Student: The target is a monooxygenase from Hyphomicrobiales: MIAEMVMFQLPAGMSRDDVLAAAYDTVPGWQANGDLLRKHYLLDEDNRTYGFYLWRSREAAERAHGSEFRQRVRERFGCEPSISYYDALLVLDNLNGEVSEDLGGPVSAP

The starting design is an antibody Fv: VH: EVQLVQSGAEVKKPGESLKISCKASGYDFSDIWVGWVRQMPGKGLEWMGIILPQFDVTRYSPSFQGQVTISADKSISTAYLQWSSLKASDTAMYYCARRPSEESYYWYWGQGTLVTVSS VL: DIQMTQSPSSLSASVGDRVTITCQASQDVVRFLNWYQQKPGKAPKLLIYDASSLETGVPSRFSGSGSGTDFTLTISSLQPEDIATYYCQQGLFLWLLTFGQGTKVEIK

Here is the predicted structure of the unmutated complex.
């Protein structure tokens, strides 16, 4: 699994509810992406938005967040998105009582 | 071609309820925001609110919050605008509108529904 | 909230005249500004999207320009069928799709 954090600054004047509406606008497109395992939509107190993604592969993440995505962010929000990648080692899910090294499938022996 | 077909003109009395409809065809209704716009006689266009049908998520213009209800029925690709108690000041033309895609920030319009509220 | 202010509120011009309508947003909307034409008794019709992109089937005498807060719709040579009310509308914030108050265009 690959974790990806995508961050950019939202325009002044967007409320939490405005950001949530914008987030919902993207959900059908992400639901259609078979390589995306999980996304958390996050907002901090400085009105920066974060997408925290768990992907099947880095290639899938880079396809989704390529030059066309970066151009859309520049055009709409006037900023360059910050993108960071991590090796996603383990997911602990207390709500469902699950521990997984790979949300997309069983752990393989080394 | 995307089509938005609205229900027919309505003549109502103050205090009556009303639900008008906007039926969509030619696209996946659940995935695209649908909006409602009021135009009072001789006046401009007023954005009332929007709905994303898949999640029943609505946003109302501040002027219309609590004044109307926007809803959708995904099974028949239809959005609704509803009043629990009409006033004479609700006499207007009402349009539904939708975006062509999630990456578009402009709208295509239905033909309008004239609502007349009079004693 | 974004306020959209059009100027003028109405105008009267002769066939063949160049007509200019302006729209000012209360904050930066980048290029996400649309123009609609509404002929009497008809639904609004998209003319220009994203400040300057001409919708399919719209005559080339219509053009749009601007970015940020100041936008212009131009009719290079006014025709009798251009009698309508014109509205600007910001598309940057989906949840606050606001319109200008409209500009009524008439023929002298």

How does it sit on the target?

Tutor: All structures and binding effects here are computed, with no experimental measurement behind them. Numbering is sequential along each chain.

The heavy chain lies along a target helix. Heavy Trp33 rests on target Ala21 and hydrogen-bonds to target Asp25, which also forms a salt bridge with heavy Arg99. Heavy Leu52, Phe55 and Val57 gather around target Tyr24, while heavy Arg59 pairs with target Asp18.

Light Phe93 and Trp95 cover the area around target Met14, and light Leu94 touches target Asp25. Light Arg31 pairs with target Glu75, and light Phe32 lies against target Glu75 and Arg76.

Student: Does the heavy p.Leu52Arg mutant bind less or more avidly than the starting design?

Tutor: Less avidly, by prediction. In CDR-H2, the leucine lies against target Tyr24. Arginine trades that for a salt bridge to target Asp25, and heavy Trp33 loses its packing on that aspartate. Since heavy Arg99 already serves this charge, another cation may add too little to repay the lost packing.

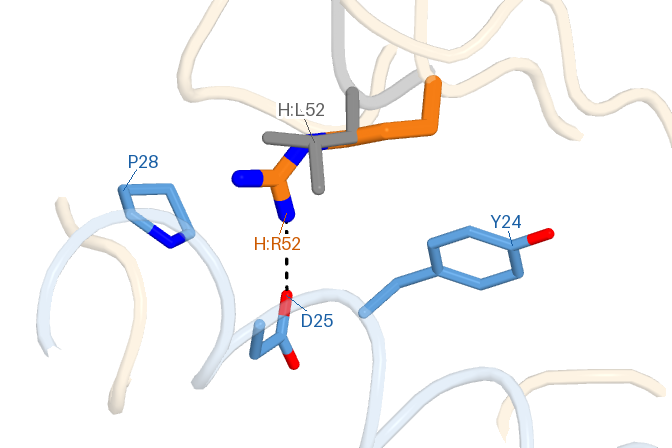
Heavy p.Leu52Arg is shown with the old side chain in gray, the new one in orange, and target Tyr24, Asp25 and Pro28 in blue. Dashes in these pictures mark polar contacts in a single prediction; the text goes by what most predictions agree on, which may be fewer bonds.

Student: Is the light p.Leu94Val mutant predicted to bind more strongly?

Tutor: No, it appears comparable, so the starting design remains the current lead. Leucine in CDR-L3 rests against target Asp25, whereas the shorter valine only grazes target Asp25 and Arg76. The leucine's contact seems to contribute little.

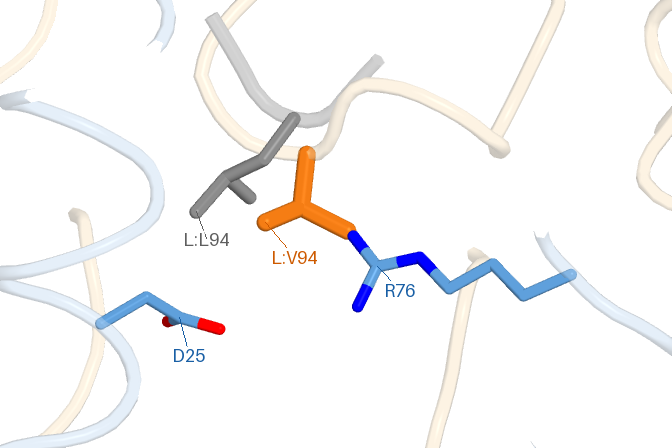
Light p.Leu94Val is shown with target Asp25 and Arg76.

Student: How does heavy p.Trp33Val/p.Glu103Arg with light p.Phe32Pro change affinity?

Tutor: It is predicted to lower it. The edits remove the indole that hydrogen-bonds to target Asp25, reverse the charge paired with target Arg72, and take away the ring against target Glu75 and Arg76. Any of these could hurt, and the mutant cannot be placed reliably enough to examine its contacts.

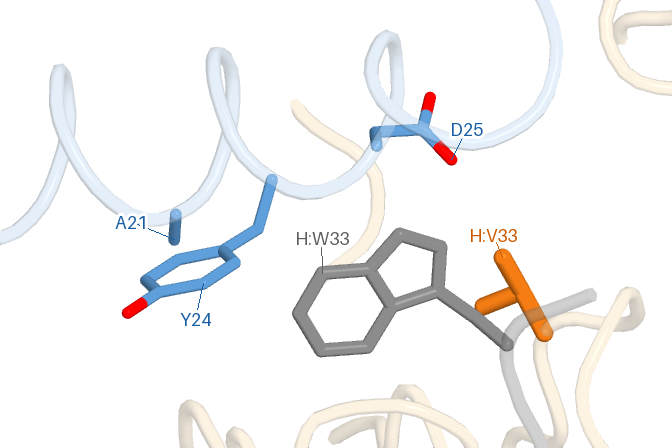
Heavy p.Trp33Val is shown with target Ala21, Tyr24 and Asp25.

Student: Is the mutant with heavy p.Val57Leu/p.Arg99Tyr and light p.Phe32His a stronger binder?

Tutor: No, it is modelled as weaker. In the current lead, these positions meet target Tyr24, Asp25 and the Glu75 and Arg76 pair, respectively. Tyrosine cannot reproduce the arginine's salt bridge, a plausible cost, but no trustworthy binding arrangement emerges and the edits cannot be judged separately.

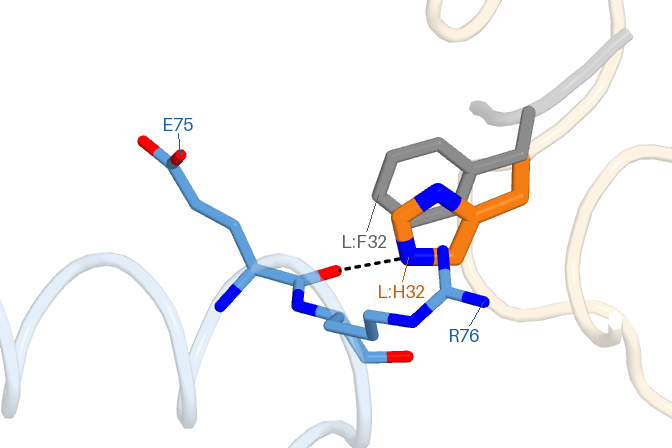
Light p.Phe32His is shown with target Glu75 and Arg76.

Student: If we introduce heavy p.Trp33Met, should we expect the binder to improve?

Tutor: No, expect a large decline. This CDR-H1 tryptophan offers a broad face to target Ala21 and Asp25, along with a hydrogen bond to the aspartate. The methionine's contacts are uncertain because the complex is poorly defined. It is hydrophobic but has neither a ring nor a side-chain donor, suggesting that hydrophobicity alone is insufficient here.

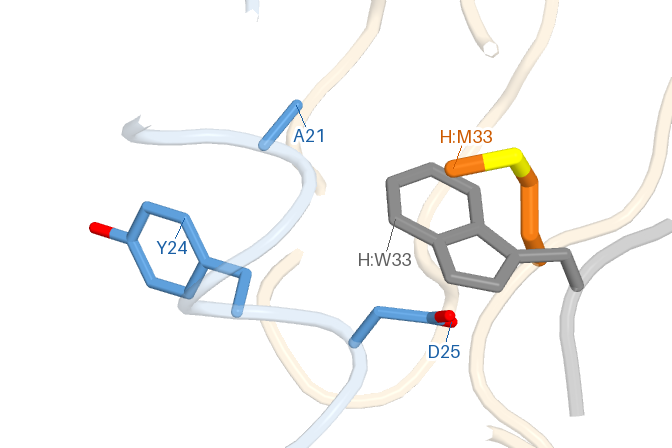
Heavy p.Trp33Met is shown with target Ala21, Tyr24 and Asp25.

Student: Does heavy p.Arg99Tyr/p.Glu102Asn with light p.Trp95Ile bind less or more avidly than the current lead?

Tutor: Far less avidly, the prediction says. Light Trp95 spans target Met14, Asp18, Ala21 and Ala22, a patch isoleucine is probably too small to cover. The charge that heavy Arg99 offers target Asp25 also goes, while heavy Glu102 only skims the target to begin with. Without a dependable structure, the cause remains open.

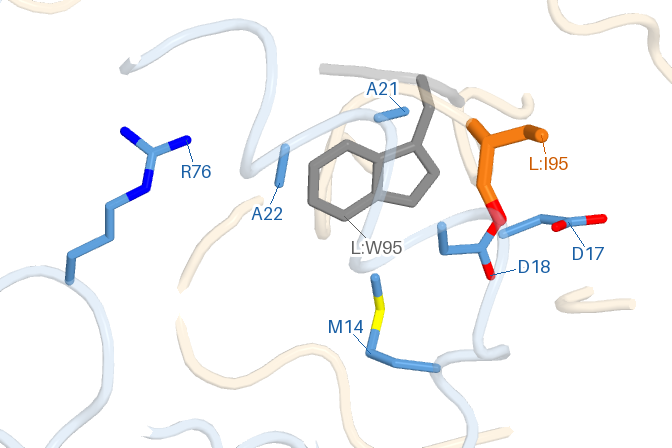
Light p.Trp95Ile is shown with target residues including Met14, Asp18, Ala21 and Ala22.

Student: Is the heavy p.Pro100Leu mutant predicted to bind more strongly?

Tutor: Yes, it is predicted to be stronger, and it becomes the current lead. Neither residue at this CDR-H3 position holds a contact with the target. Elsewhere, heavy Trp33 loses packing on target Ala21, as does heavy Arg59 on target Asp18, so the contacts do not explain the gain. Removing proline's backbone constraint might let the loop settle more favorably.

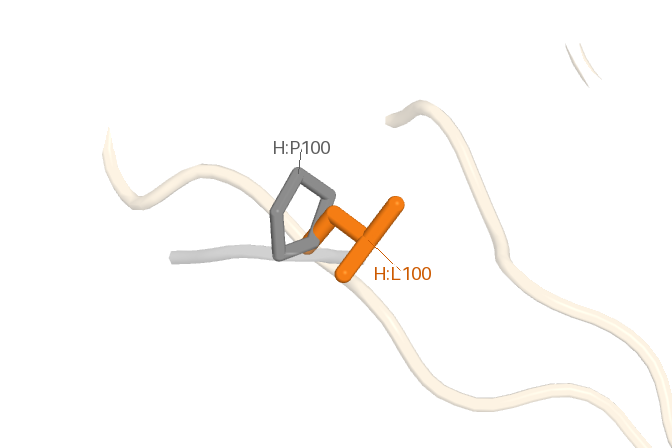
Heavy p.Pro100Leu is shown with no target residue near enough to draw.

Student: How does heavy p.Phe55Tyr change affinity?

Tutor: It probably lowers it, going by the prediction. Both rings lie against target Tyr24 and Val27, but the added hydroxyl gains no hydrogen bond to the target. Neighboring heavy Gln54 loses its hydrogen bond to target Gln31, as does light Trp95 to target Asp18. The hydroxyl may nudge the fit out of place.

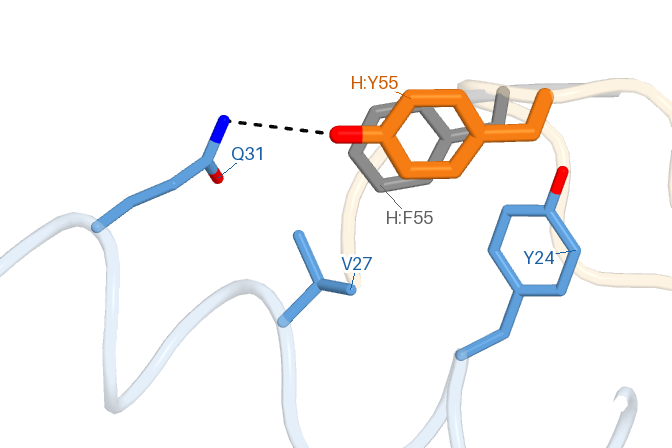
Heavy p.Phe55Tyr is shown with target Tyr24, Val27 and Gln31.

Student: Is the light p.Leu94Phe mutant a stronger binder?

Tutor: Yes, it is computed to be stronger, and the edit joins heavy p.Pro100Leu in the current lead. Leucine reaches only target Asp25, while phenylalanine also covers target Ala21 and Ala22. Small alanines leave room on a helix for a flat ring, and that packing seems to outweigh a lost hydrogen bond between heavy Tyr105 and target Asp25.

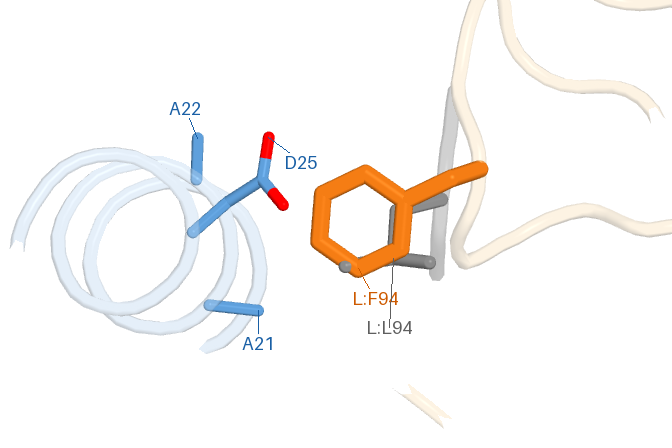
Light p.Leu94Phe is shown with target Ala21, Ala22 and Asp25.

Student: If we introduce light p.Val30Thr/p.Phe32Arg/p.Gly91Arg, should we expect an improvement?

Tutor: No, expect a steep decline. Light Thr30, like the valine, only brushes target Glu75. Light Arg32 puts a positive charge beside target Arg76 in place of a neutral ring, and light Arg91 loses the glycine's backbone hydrogen bond to that residue. The salt bridge from light Arg31 to target Glu75 also disappears. Repulsion is a likely contributor.

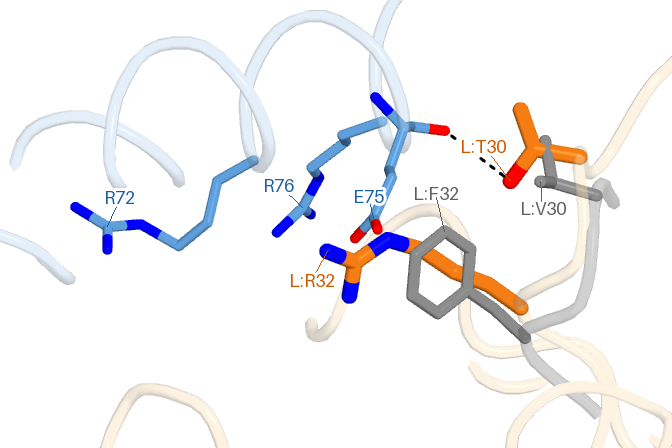
Light p.Val30Thr/p.Phe32Arg is shown with target Arg72, Glu75 and Arg76.

Student: With light p.Gly91Arg alone, is binding less or more avid than in the current lead?

Tutor: Less avid, as modelled. The backbone hydrogen bond to target Arg76 gives way to a close approach of positive charges, and light Arg31 again parts from target Glu75. This edit is thus unfavorable by itself, perhaps through both charge and bulk.

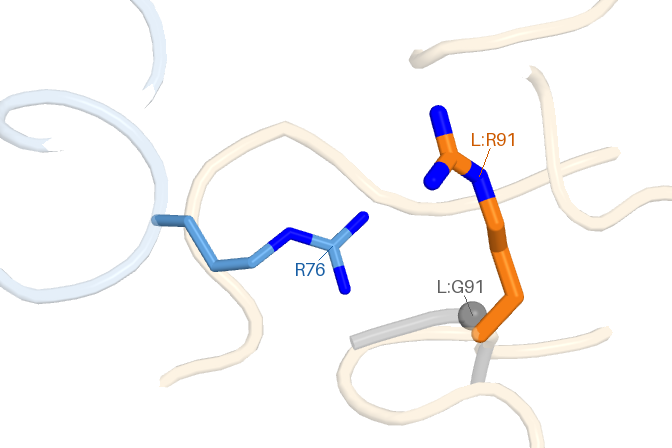
Light p.Gly91Arg is shown with target Arg76.

Student: Is the heavy p.Ser30Thr mutant predicted to bind more strongly?

Tutor: No, it appears comparable and is not kept. Neither side chain at this CDR-H1 position consistently touches the target, so the extra methyl group presumably has nothing to gain.

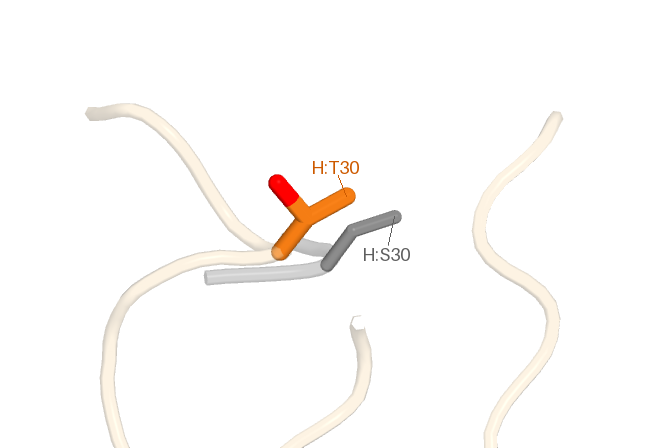
Heavy p.Ser30Thr is shown with no target residue within drawing range.

Student: How does heavy p.Arg99Lys/p.Ser104Asp with light p.Gly91Ala change affinity?

Tutor: It is predicted to raise it, and all three edits enter the current lead. Heavy Lys99 keeps the salt bridge to target Asp25, and light Ala91 keeps the backbone hydrogen bond to target Arg76. Heavy Asp104, like the serine, makes no lasting target contact.

Around them, heavy Glu102 settles against target Asp25 and Thr26, while target Ala21 gains packing from light Trp95 and loses it from heavy Arg59 and light Phe94. The benefit may come from this adjusted fit, but no single edit can be credited.

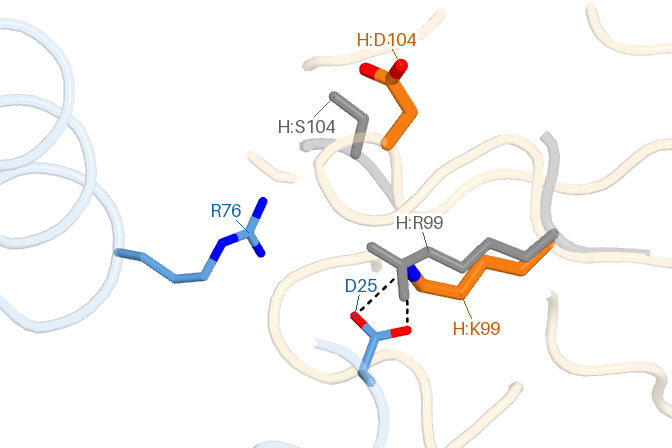
Heavy p.Arg99Lys/p.Ser104Asp is shown with target Asp25 and Arg76.

Student: Is the mutant with heavy p.Phe55Asn/p.Arg59Gly and light p.Phe93Ala a stronger binder?

Tutor: No, it is predicted to be much weaker. Heavy Asn55 scarcely reaches target Tyr24 and leaves target Val27. Heavy Gly59 gives up the salt bridge to target Asp18 and the hydrogen bond to the backbone of target Asp17. Light Ala93 no longer covers target Pro11 and Met14. The antibody shifts on the target, probably because several supports vanish together, and its new contacts do not compensate.

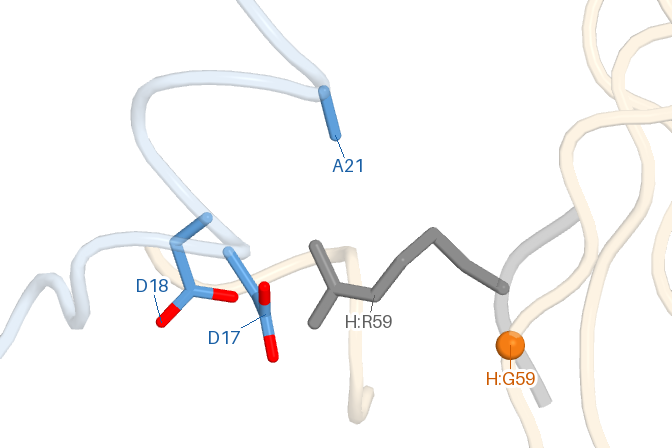
Heavy p.Arg59Gly is shown with target Asp17, Asp18 and Ala21.

Student: If we introduce heavy p.Leu52Ser/p.Phe55Tyr with light p.Phe32Tyr, should we expect an improvement?

Tutor: No, expect a decline. Heavy Ser52 loses the leucine's contact with target Tyr24. Heavy Tyr55 keeps the ring packing, but the hydrogen bond from heavy Gln54 to target Gln31 disappears, just as with that edit alone. Light Tyr32 adds a hydrogen bond to target Glu75, though its own effect cannot be read from this combination.

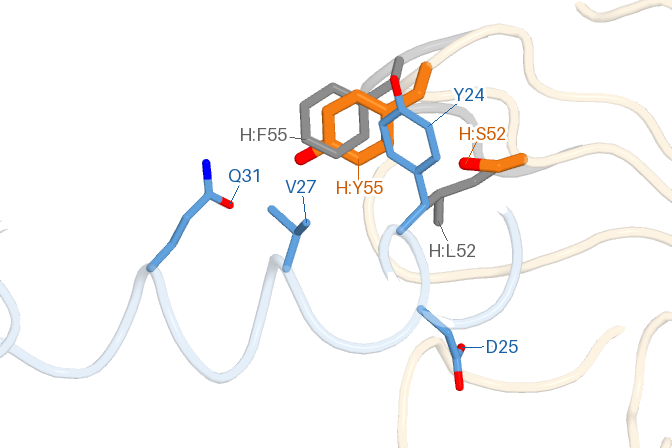
Heavy p.Leu52Ser/p.Phe55Tyr is shown with target Tyr24, Asp25, Val27 and Gln31.

Student: Does the light p.Phe94Ala mutant bind less or more avidly than the current lead?

Tutor: Far less avidly, by computation. The ring lies on target Ala22 and Asp25, while alanine holds no contact. Heavy Glu102 also leaves target Asp25 and Thr26, bonding instead to the backbone of target Gly29. The ring seems both to fill space against the helix and to support nearby packing.

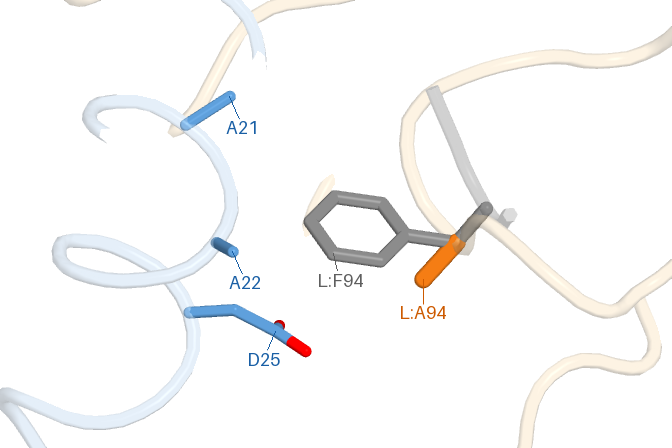
Light p.Phe94Ala is shown with target Ala21, Ala22 and Asp25.

Student: Is the mutant with light p.Phe32Tyr alone predicted to bind more strongly?

Tutor: No, the prediction is weaker binding. Tyrosine keeps the CDR-L1 ring against target Glu75 and Arg76 and adds a hydrogen bond to the glutamate, so the contacts do not account for the loss. Possibly, stripping water from the hydroxyl and carboxylate costs more than their bond returns.

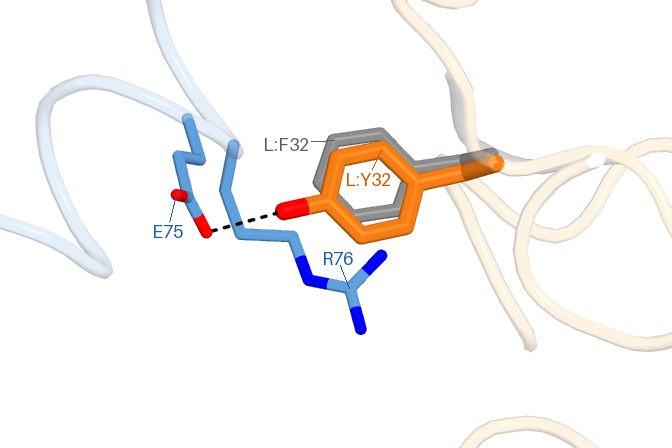
Light p.Phe32Tyr is shown with target Glu75 and Arg76.

Student: Which design is best overall?

Tutor: The one carrying heavy p.Arg99Lys/p.Pro100Leu/p.Ser104Asp and light p.Gly91Ala/p.Leu94Phe. It is predicted to bind far better than the start, with moderate confidence in the modelled interface. Its sequence is: VH: EVQLVQSGAEVKKPGESLKISCKASGYDFSDIWVGWVRQMPGKGLEWMGIILPQFDVTRYSPSFQGQVTISADKSISTAYLQWSSLKASDTAMYYCARKLSEEDYYWYWGQGTLVTVSS VL: DIQMTQSPSSLSASVGDRVTITCQASQDVVRFLNWYQQKPGKAPKLLIYDASSLETGVPSRFSGSGSGTDFTLTISSLQPEDIATYYCQQALFFWLLTFGQGTKVEIK

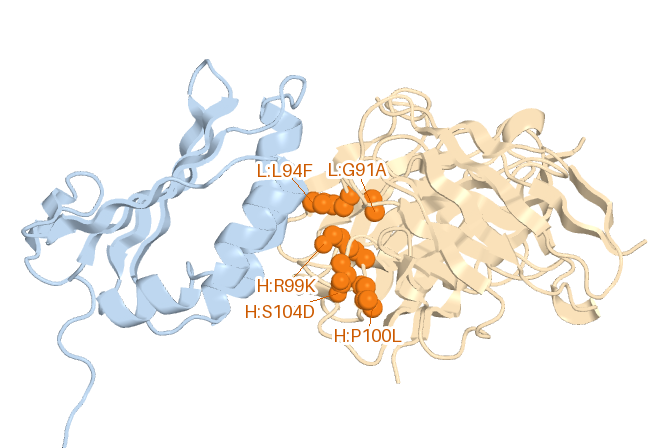
The whole final complex is shown with the target in pale blue, the binder in pale orange, and side chains that differ from the start as orange spheres.

Student: What does this target want from a binder?

Tutor: The predictions favor large aromatic side chains against the helix bearing target Ala21, Ala22 and Asp25, most clearly heavy Trp33 and light Phe94. Around target Tyr24 they favor nonpolar heavy Leu52 and Phe55. Beside target Arg76 they favor light Phe32 and a small residue at light 91 that preserves the backbone hydrogen bond. Away from direct contact, leucine fares better than proline at heavy 100.

On the less certain evidence of combined edits, they also favor a positive charge at heavy 99 for target Asp25, heavy Arg59 for target Asp18, and light Phe93 and Trp95 over target Met14.

They argue against shrinking the aromatic anchors, placing arginine beside target Arg76, trading the packing at heavy 52 for a salt bridge, and adding a hydroxyl to heavy Phe55 or light Phe32.